The site on TonB from Moraxella atlantae posed a problem of mixed chemistry. Across a short strand and the neighbouring loops and helices, greasy side chains lay among amides and charges, so a binder had to cover hydrophobic surface without stranding polar groups. The binder was a nanobody, and each mutant was compared with the parent sequence, meaning the best design at that point. All structures and effects described here came from computational prediction, not from measurement.

Target sequence: MAQNNESIKFGNGDAAWKTKPNLNFSGNLARIIEVQNLSNMKVQLHVNDKGKINSVMITRSSGNAQVDSAVSQRLRSAKLKPFIRNGVAVSGIGNLTIQLH

Starting nanobody: QVQLVESGGGLVQAEGSLRLSCLVSGDIFFFGVLGWYRQAPGKQREFVARITIVGGTLYADSVRGRFTISKDNSKKTLYLQMGSLQPEDTAVYYCRLNGDAVYWGQGTQVTVSS

Structure prediction before any mutation:
């Protein structure tokens, strides 16, 4: 029986999105991101063998909790294309940088 | 493999307009800051404009009001609309993506004649 739980490590450039995250904010969040000196966020994603994002962990905050929450929520609504290793769909763990500036 | 491919450069008369495009291969497009830089002969490469993943823009003072940076997420394409072009805008224009690493395009020549 093939083992389907092998994880692939991935970064920003390795991800192929089935449903792209919508990070085009409007209103107050867009203004905050534009005018405040926020840090670039770092997140860790756990993605199952169907490309579903099971968790989003913030490993470096933007410095604004509302922005952190909004970005995390938009990431949870996205899906990746399943990772394939040796013809078998597998899970993935991604460390992504969200460049705010 | 991430590639940035500029197009839209050319020869234009002063006060003219050009639209530059930069096609980005790969989904790193959605997580990076995209920008335009330019380099005139004998000068250092200089910042022109950048746009963040959430659409925030910044311009060099020399181009503010004349140039507009934008992007089309569905086409993974960055744009620079250049208006009121002057001879001092003559340069090679480079697309830049700062994501997991810094990526550059090959550049596209813009020449503004007087």
């Amino acid at each position: 029986m093939a083992q389907n739980n092998e994880s692939i490590k991935f970064g920003n450039g390795d991800a192929a999105w089935k449903t792209k995250p919508n990070l085009n904010f409007s209103g107050n969040l867009a203004r905050i991101i534009e005018v405040q000196n926020l840090s670039n966020m770092k997140v860790q994603l756990h993605v199952n063998d169907k490309g579903k994002i099971n968790s989003v962990m913030i490993t470096r905050s933007s410095g604004n909790a509302q922005v952190d929450s909004a970005v995390s929520q938009r990431l949870r609504s996205a899906k990746l294309k399943p990772f394939i290793r040796n013809g078998v769909a597998v899970s993935g763990i991604g460390n992504l940088t969200i460049q705010l500036h | 493999q991430v590639q940035l491919v500029e197009s839209g450069g050319g020869l234009v008369q002063a006060e003219g307009s050009l639209r530059l495009s930069c096609l980005v291969s790969g989904d790193i497009f959605f997580f990076g800051v995209l920008g335009w830089y330019r380099q005139a002969p004998g000068k250092q490469r200089e910042f022109v404009a950048r746009i963040t993943i959430v659409g925030g823009t910044l311009y060099a003072d020399s181009v503010r009001g004349r140039f507009t940076i934008s992007k089309d997420n569905s086409k993974k394409t960055l744009y620079l609309q250049m208006g009121s072009l002057q001879p001092e805008d003559t340069a090679v224009y480079y697309c830049r993506l700062n994501g997991d690493a810094v990526y550059w395009g090959q550049g596209t020549q813009v020449t503004v004649s007087s």

Residues are numbered sequentially along each chain, not by an antibody scheme.

The first mutant, F30G, removed a CDR1 ring that rested against the target's Lys20. The predicted interaction with the target suffered, and the mutant could not be placed with confidence. Glycine probably left the lysine without a partner and may also have loosened the loop.

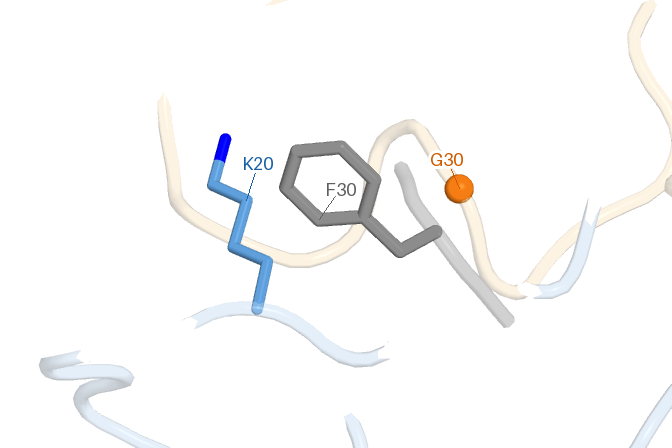
F30G beside target Lys20, with the old side chain in gray, the new residue in orange and the target in blue. These views use one predicted model apiece and draw its polar contacts as dashes; the text follows the consensus of the predictions, so the two can differ.

R50M replaced a CDR2 arginine that only grazed the target's His101. Carrying it, the nanobody was predicted to be a weaker binder than the parent sequence. No reliable pose emerged, and so faint an original contact did not explain the loss.

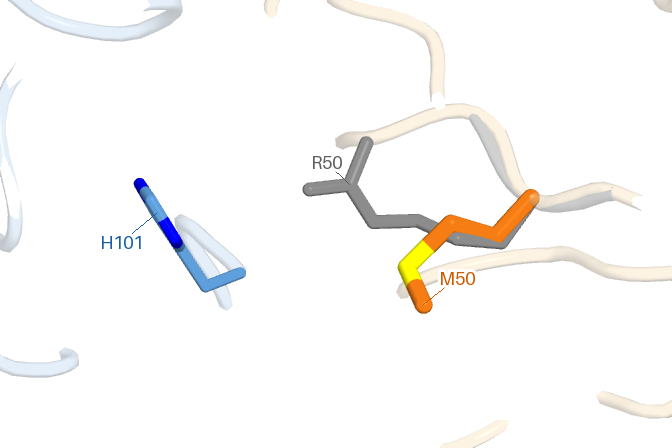
R50M laid onto the parent's pose, near target His101.

I28L and N98Y came together. The binder's Ile28, in CDR1, lay against target Asn12, while its Asn98, in CDR3, brushed target Gln99. The computed binding call for the pair was a loss. The mutant's position on the target was uncertain, and neither the reshaped aliphatic side chain nor the added ring could be blamed alone.

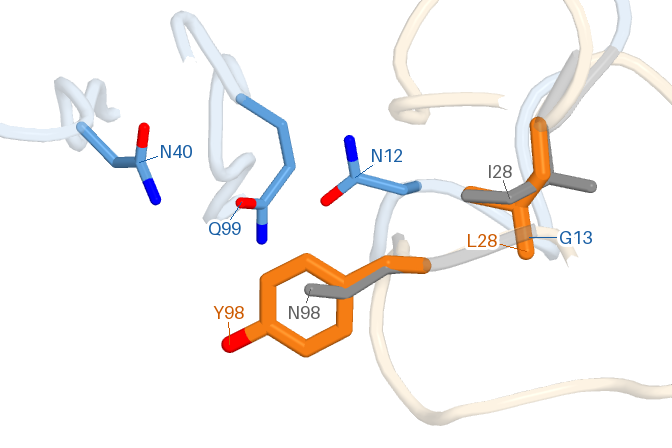
I28L and N98Y laid onto the parent's pose, with target Asn12, Gly13, Asn40 and Gln99.

I53V shortened a CDR2 side chain that leaned on the target's Leu23. In the model, this appeared to leave the nanobody worse at binding, with no dependable docking. Valine may have given up some hydrophobic reach while keeping isoleucine's bulky branch next to the backbone.

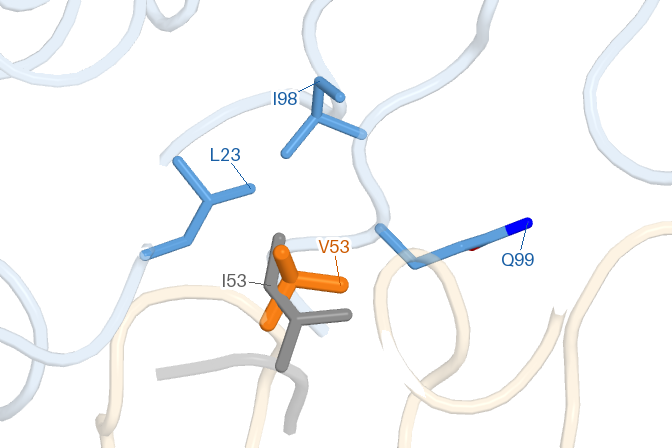
I53V with target Leu23, Ile98 and Gln99.

I53A cut the same Leu23-facing isoleucine down to a methyl group. The complex was predicted to bind far more tightly, and this mutant became the parent sequence. The binder's Ala53 made a backbone-to-backbone hydrogen bond with target Gln99. Its Val54 gained contact with target Leu100, and its Thr57 formed hydrogen bonds with target Glu34, although binder Val33 lost target His101 and binder Asp100 lost target Asn12. Removing the branch, which valine had retained, probably let CDR2 come close enough to pair with the target's main chain.

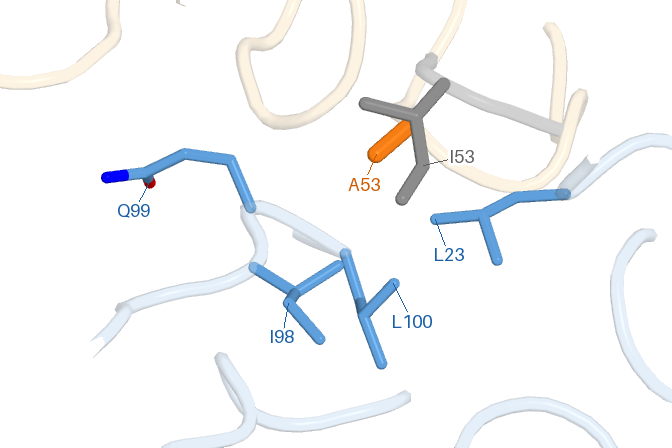
I53A with target Leu23, Ile98, Gln99 and Leu100.

G99F added a ring to a CDR3 glycine whose backbone hydrogen-bonded to the target's Gln99. The modelled interaction was essentially unaffected, so the parent sequence stayed. The phenylalanine kept that bond and reached target Phe10, Gly11 and Leu96, while binder Ile28 shifted from target Asn12 to Gly11. There seemed to be room for a ring here, but the added contact brought no clear benefit.

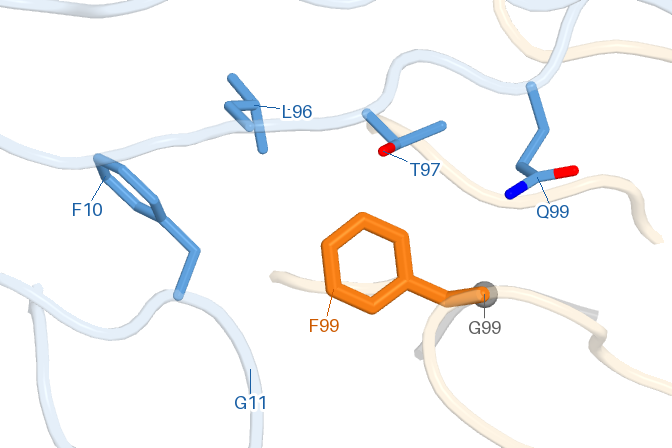
G99F with target Phe10, Gly11, Leu96, Thr97 and Gln99.

F31W enlarged a CDR1 residue that now sat among the target's Trp17, Pro21, Leu23, Leu96 and Ile98 and shared a backbone hydrogen bond with its Gln99. With tryptophan, the nanobody was expected to be a much weaker binder. No convincing complex was found. The double ring was probably too large for this hydrophobic pocket, and crowding could also have pushed the paired backbones apart.

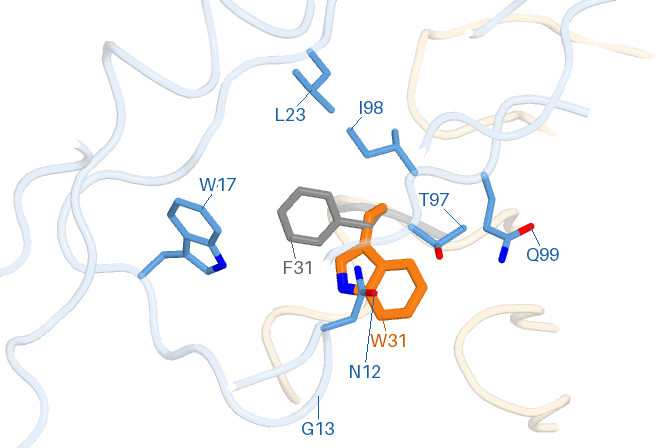
F31W laid onto the parent's pose, with target residues including Trp17, Leu23, Ile98 and Gln99.

R50L put a branched hydrocarbon in place of the binder's arginine at the fringe of target His101. The predicted effect on binding was a large loss, and the pose was unresolved. As methionine had also fared poorly, the arginine's charge or hydrogen bonding may have mattered, perhaps within the nanobody itself, though its contact with the target did not show how.

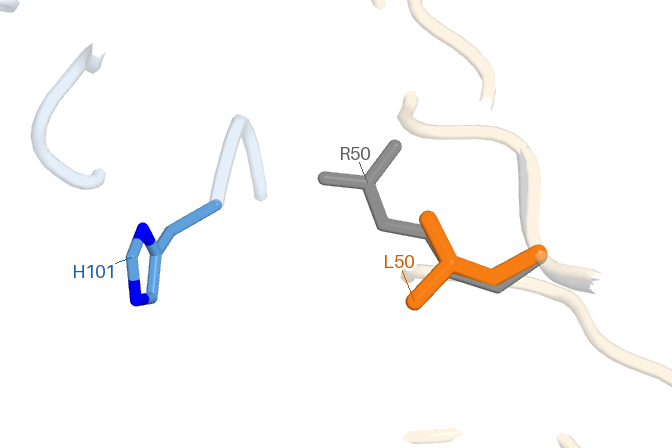
R50L laid onto the parent's pose, next to target His101.

G32S and V33S placed adjacent serines in CDR1, where the glycine had skimmed target Gln99 and the valine had pressed against it. In the model, the pair left the nanobody better at binding, and both substitutions were carried forward. Both serines made only light contact with Gln99, and Ser33 also with target His101. Small polar side chains may have suited this polar stretch, but the contacts offered no clear explanation, and neither substitution was tried alone.

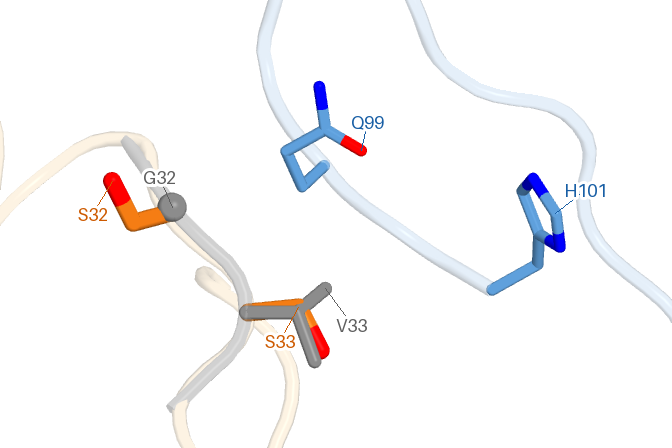
G32S and V33S with target Gln99 and His101.

F31H changed the binder's pocket residue, which in the new parent touched target Trp17, Pro21, Leu75, Leu96 and Ile98 and kept its backbone bond to Gln99. The complex was computed to bind far less tightly, and no trustworthy arrangement was obtained. Histidine is slightly smaller than phenylalanine, so the likelier trouble was burying polar ring nitrogens in hydrophobic surroundings.

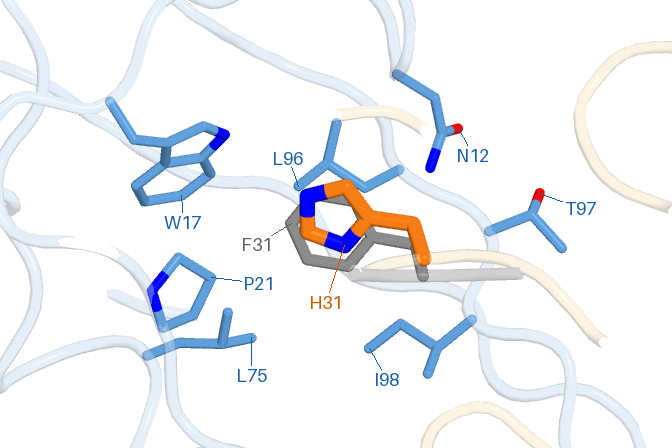
F31H laid onto the parent's pose, with target residues including Trp17, Pro21, Leu75, Leu96 and Ile98.

V54R was combined with N98Q. The binder's Val54, in CDR2, nestled against target Phe25, Ile33 and Leu100, whereas its Asn98 had only a glancing contact with target Gln99. The predicted interaction suffered badly, and the mutant found no settled position. A long, charged arginine in a greasy patch was the more plausible cause, but a contribution from the glutamine could not be excluded.

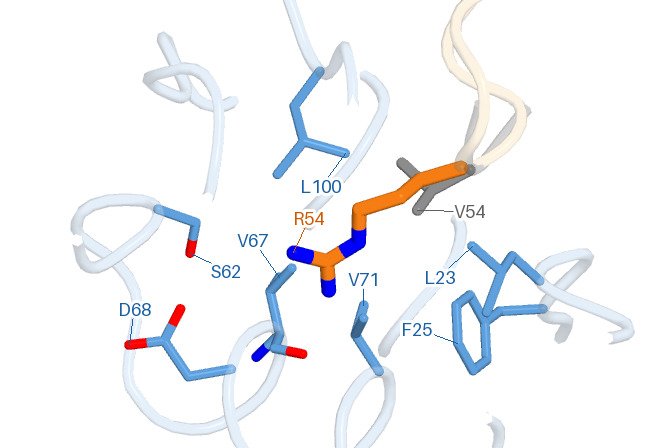
V54R laid onto the parent's pose, with target residues including Leu23, Phe25, Val71 and Leu100.

F30W and S32T enlarged two CDR1 residues, the phenylalanine lying against target Lys20 and Pro21 and the serine just reaching target Gln99. Carrying both, the nanobody was predicted to be a weaker binder than the parent sequence. The tryptophan kept Lys20 but not Pro21, and the threonine remained marginal. Binder Phe31 gained target Leu23, but binder Asp27 lost its hydrogen bond and packing with target Trp17, and binder Ile28 left target Asn12. Extra bulk from either substitution may have displaced the start of the loop.

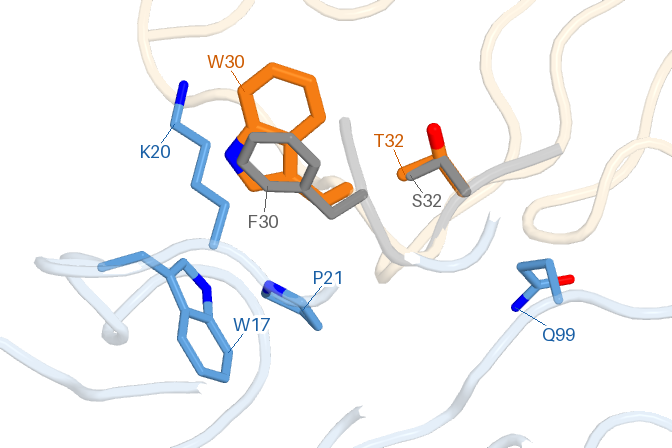
F30W and S32T with target Trp17, Lys20, Pro21 and Gln99.

F30D exchanged the same ring, beside target Lys20 and Pro21, for a carboxylate. The computed binding call was no real change, and the parent sequence was kept. The aspartate lay against Lys20 and formed a salt bridge with it, and binder Phe31 gained target Leu23. However, the Pro21 contact went, as did binder Asp27's hydrogen bond to target Trp17 and binder Ile28's contact with target Asn12. The charge pair, which glycine could not have offered, apparently offset those losses and no more.

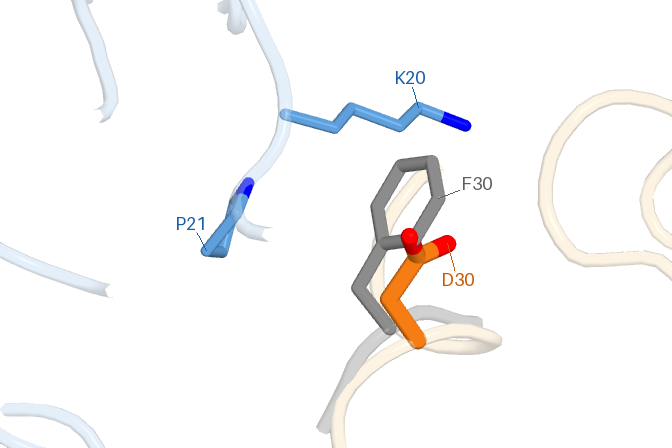
F30D with target Lys20 and Pro21.

F31L put an aliphatic side chain where the binder's phenylalanine met target Trp17, Pro21, Leu75, Leu96 and Ile98. In the model, it appeared to make the nanobody better at binding, and this mutant became the parent sequence. Leucine retained only Leu96 and Ile98, along with the backbone bond to target Gln99. Elsewhere, the binder's Asp27, Phe30 and Asp100 picked up the target's Ala16, Trp17 and Asn12, respectively, while binder Thr57 lost its backbone hydrogen bond to target Glu34. Being smaller than tryptophan or phenylalanine and, unlike histidine, nonpolar, leucine probably satisfied the pocket while letting its neighbours settle closer.

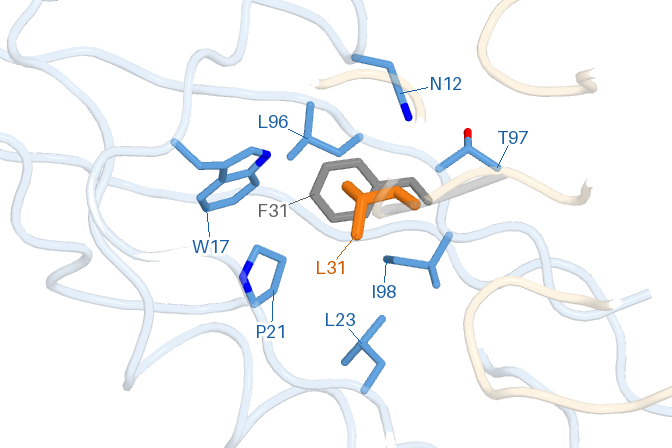
F31L with target residues including Trp17, Pro21, Leu23, Leu96 and Ile98.

I28T was paired with N98Y, altering the binder's isoleucine against target Asn12 and its asparagine at the edge of target Gln99. The complex was expected to bind less tightly than the parent's. Both new residues kept roughly the old contacts. Binder Ser33 gained a hydrogen bond to the backbone of target His101, and binder Arg50 moved against that histidine, but binder Asp27 lost its hold on target Ala16 and Trp17. This suggested an unfavourable shift toward one end of the site. N98Y had now appeared in two poorer mutants, though never alone.

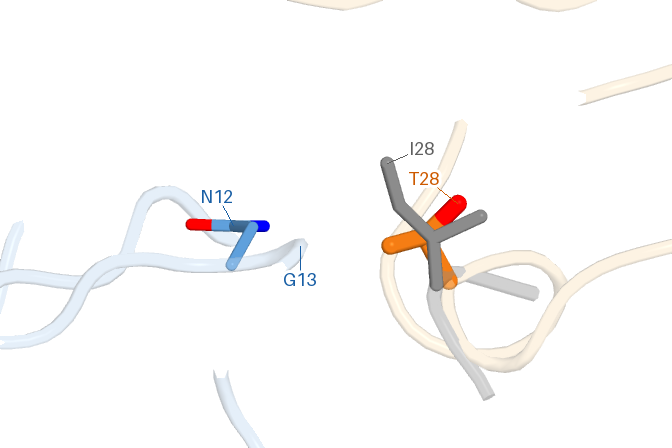
I28T with target Asn12 and Gly13.

R50L was tried on the updated parent sequence, where the binder's arginine still made only slight contact with target His101. The predicted interaction suffered greatly, again without a credible pose. The contacts still gave no reason, but the repeat suggested that the need for this arginine was not peculiar to one parent.

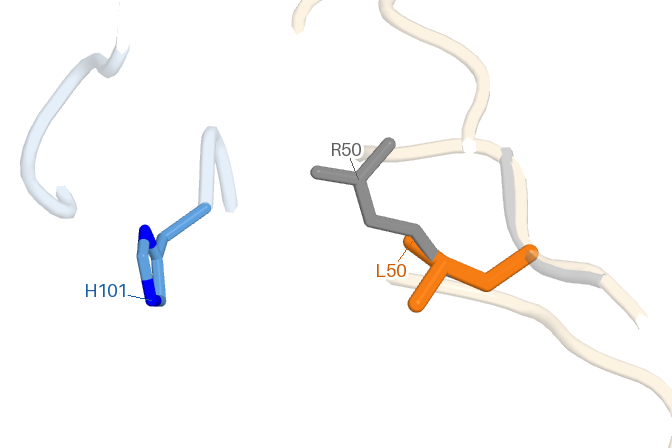
R50L laid onto the updated parent's pose, beside target His101.

The best design overall carried F31L, G32S, V33S and I53A. It had a confidently modelled interface and was predicted to bind far better than the starting nanobody.

Final nanobody: QVQLVESGGGLVQAEGSLRLSCLVSGDIFFLSSLGWYRQAPGKQREFVARITAVGGTLYADSVRGRFTISKDNSKKTLYLQMGSLQPEDTAVYYCRLNGDAVYWGQGTQVTVSS

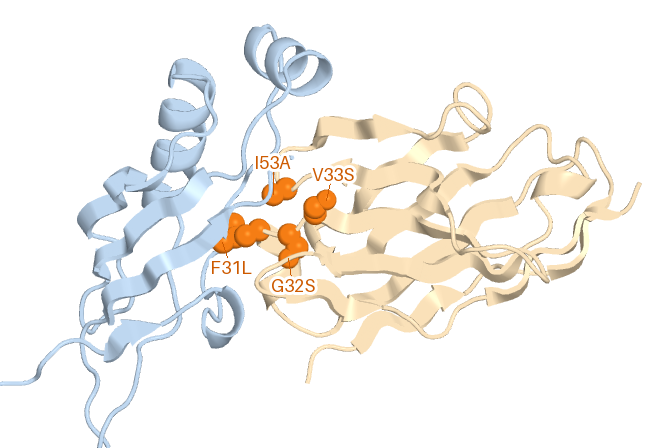
The final complex, with the target in pale blue, the binder in pale orange and the side chains that differ from the start as orange spheres.

Taken together, the predictions favoured a binder that hydrogen-bonded to the target's Gln99 through the backbone at binder positions 31, 53 and 99, with compact hydrophobic side chains on either side. Position 53 did best as alanine, and position 31 as leucine against target Leu96 and Ile98. Binder Val54 covered target Leu23, Phe25, Ile33 and Leu100. Around this core, binder Asp27 bonded to the backbone of target Trp17, Thr57 bonded to target Glu34, and Thr52 lay against target Leu100 and His101, although none of these three was varied. Position 30 could meet target Lys20 with either phenylalanine or aspartate, and serines were favoured as a pair at 32 and 33.

The predictions argued against branched side chains at binder position 53, tryptophan or histidine at 31, glycine at 30 and hydrophobic replacements for Arg50. Less certainly, since they came from paired substitutions, they discouraged arginine at 54, added bulk at 30 and 32, and changes at 28 and 98. Throughout, the target appeared to reward a close fit more than additional side-chain contact.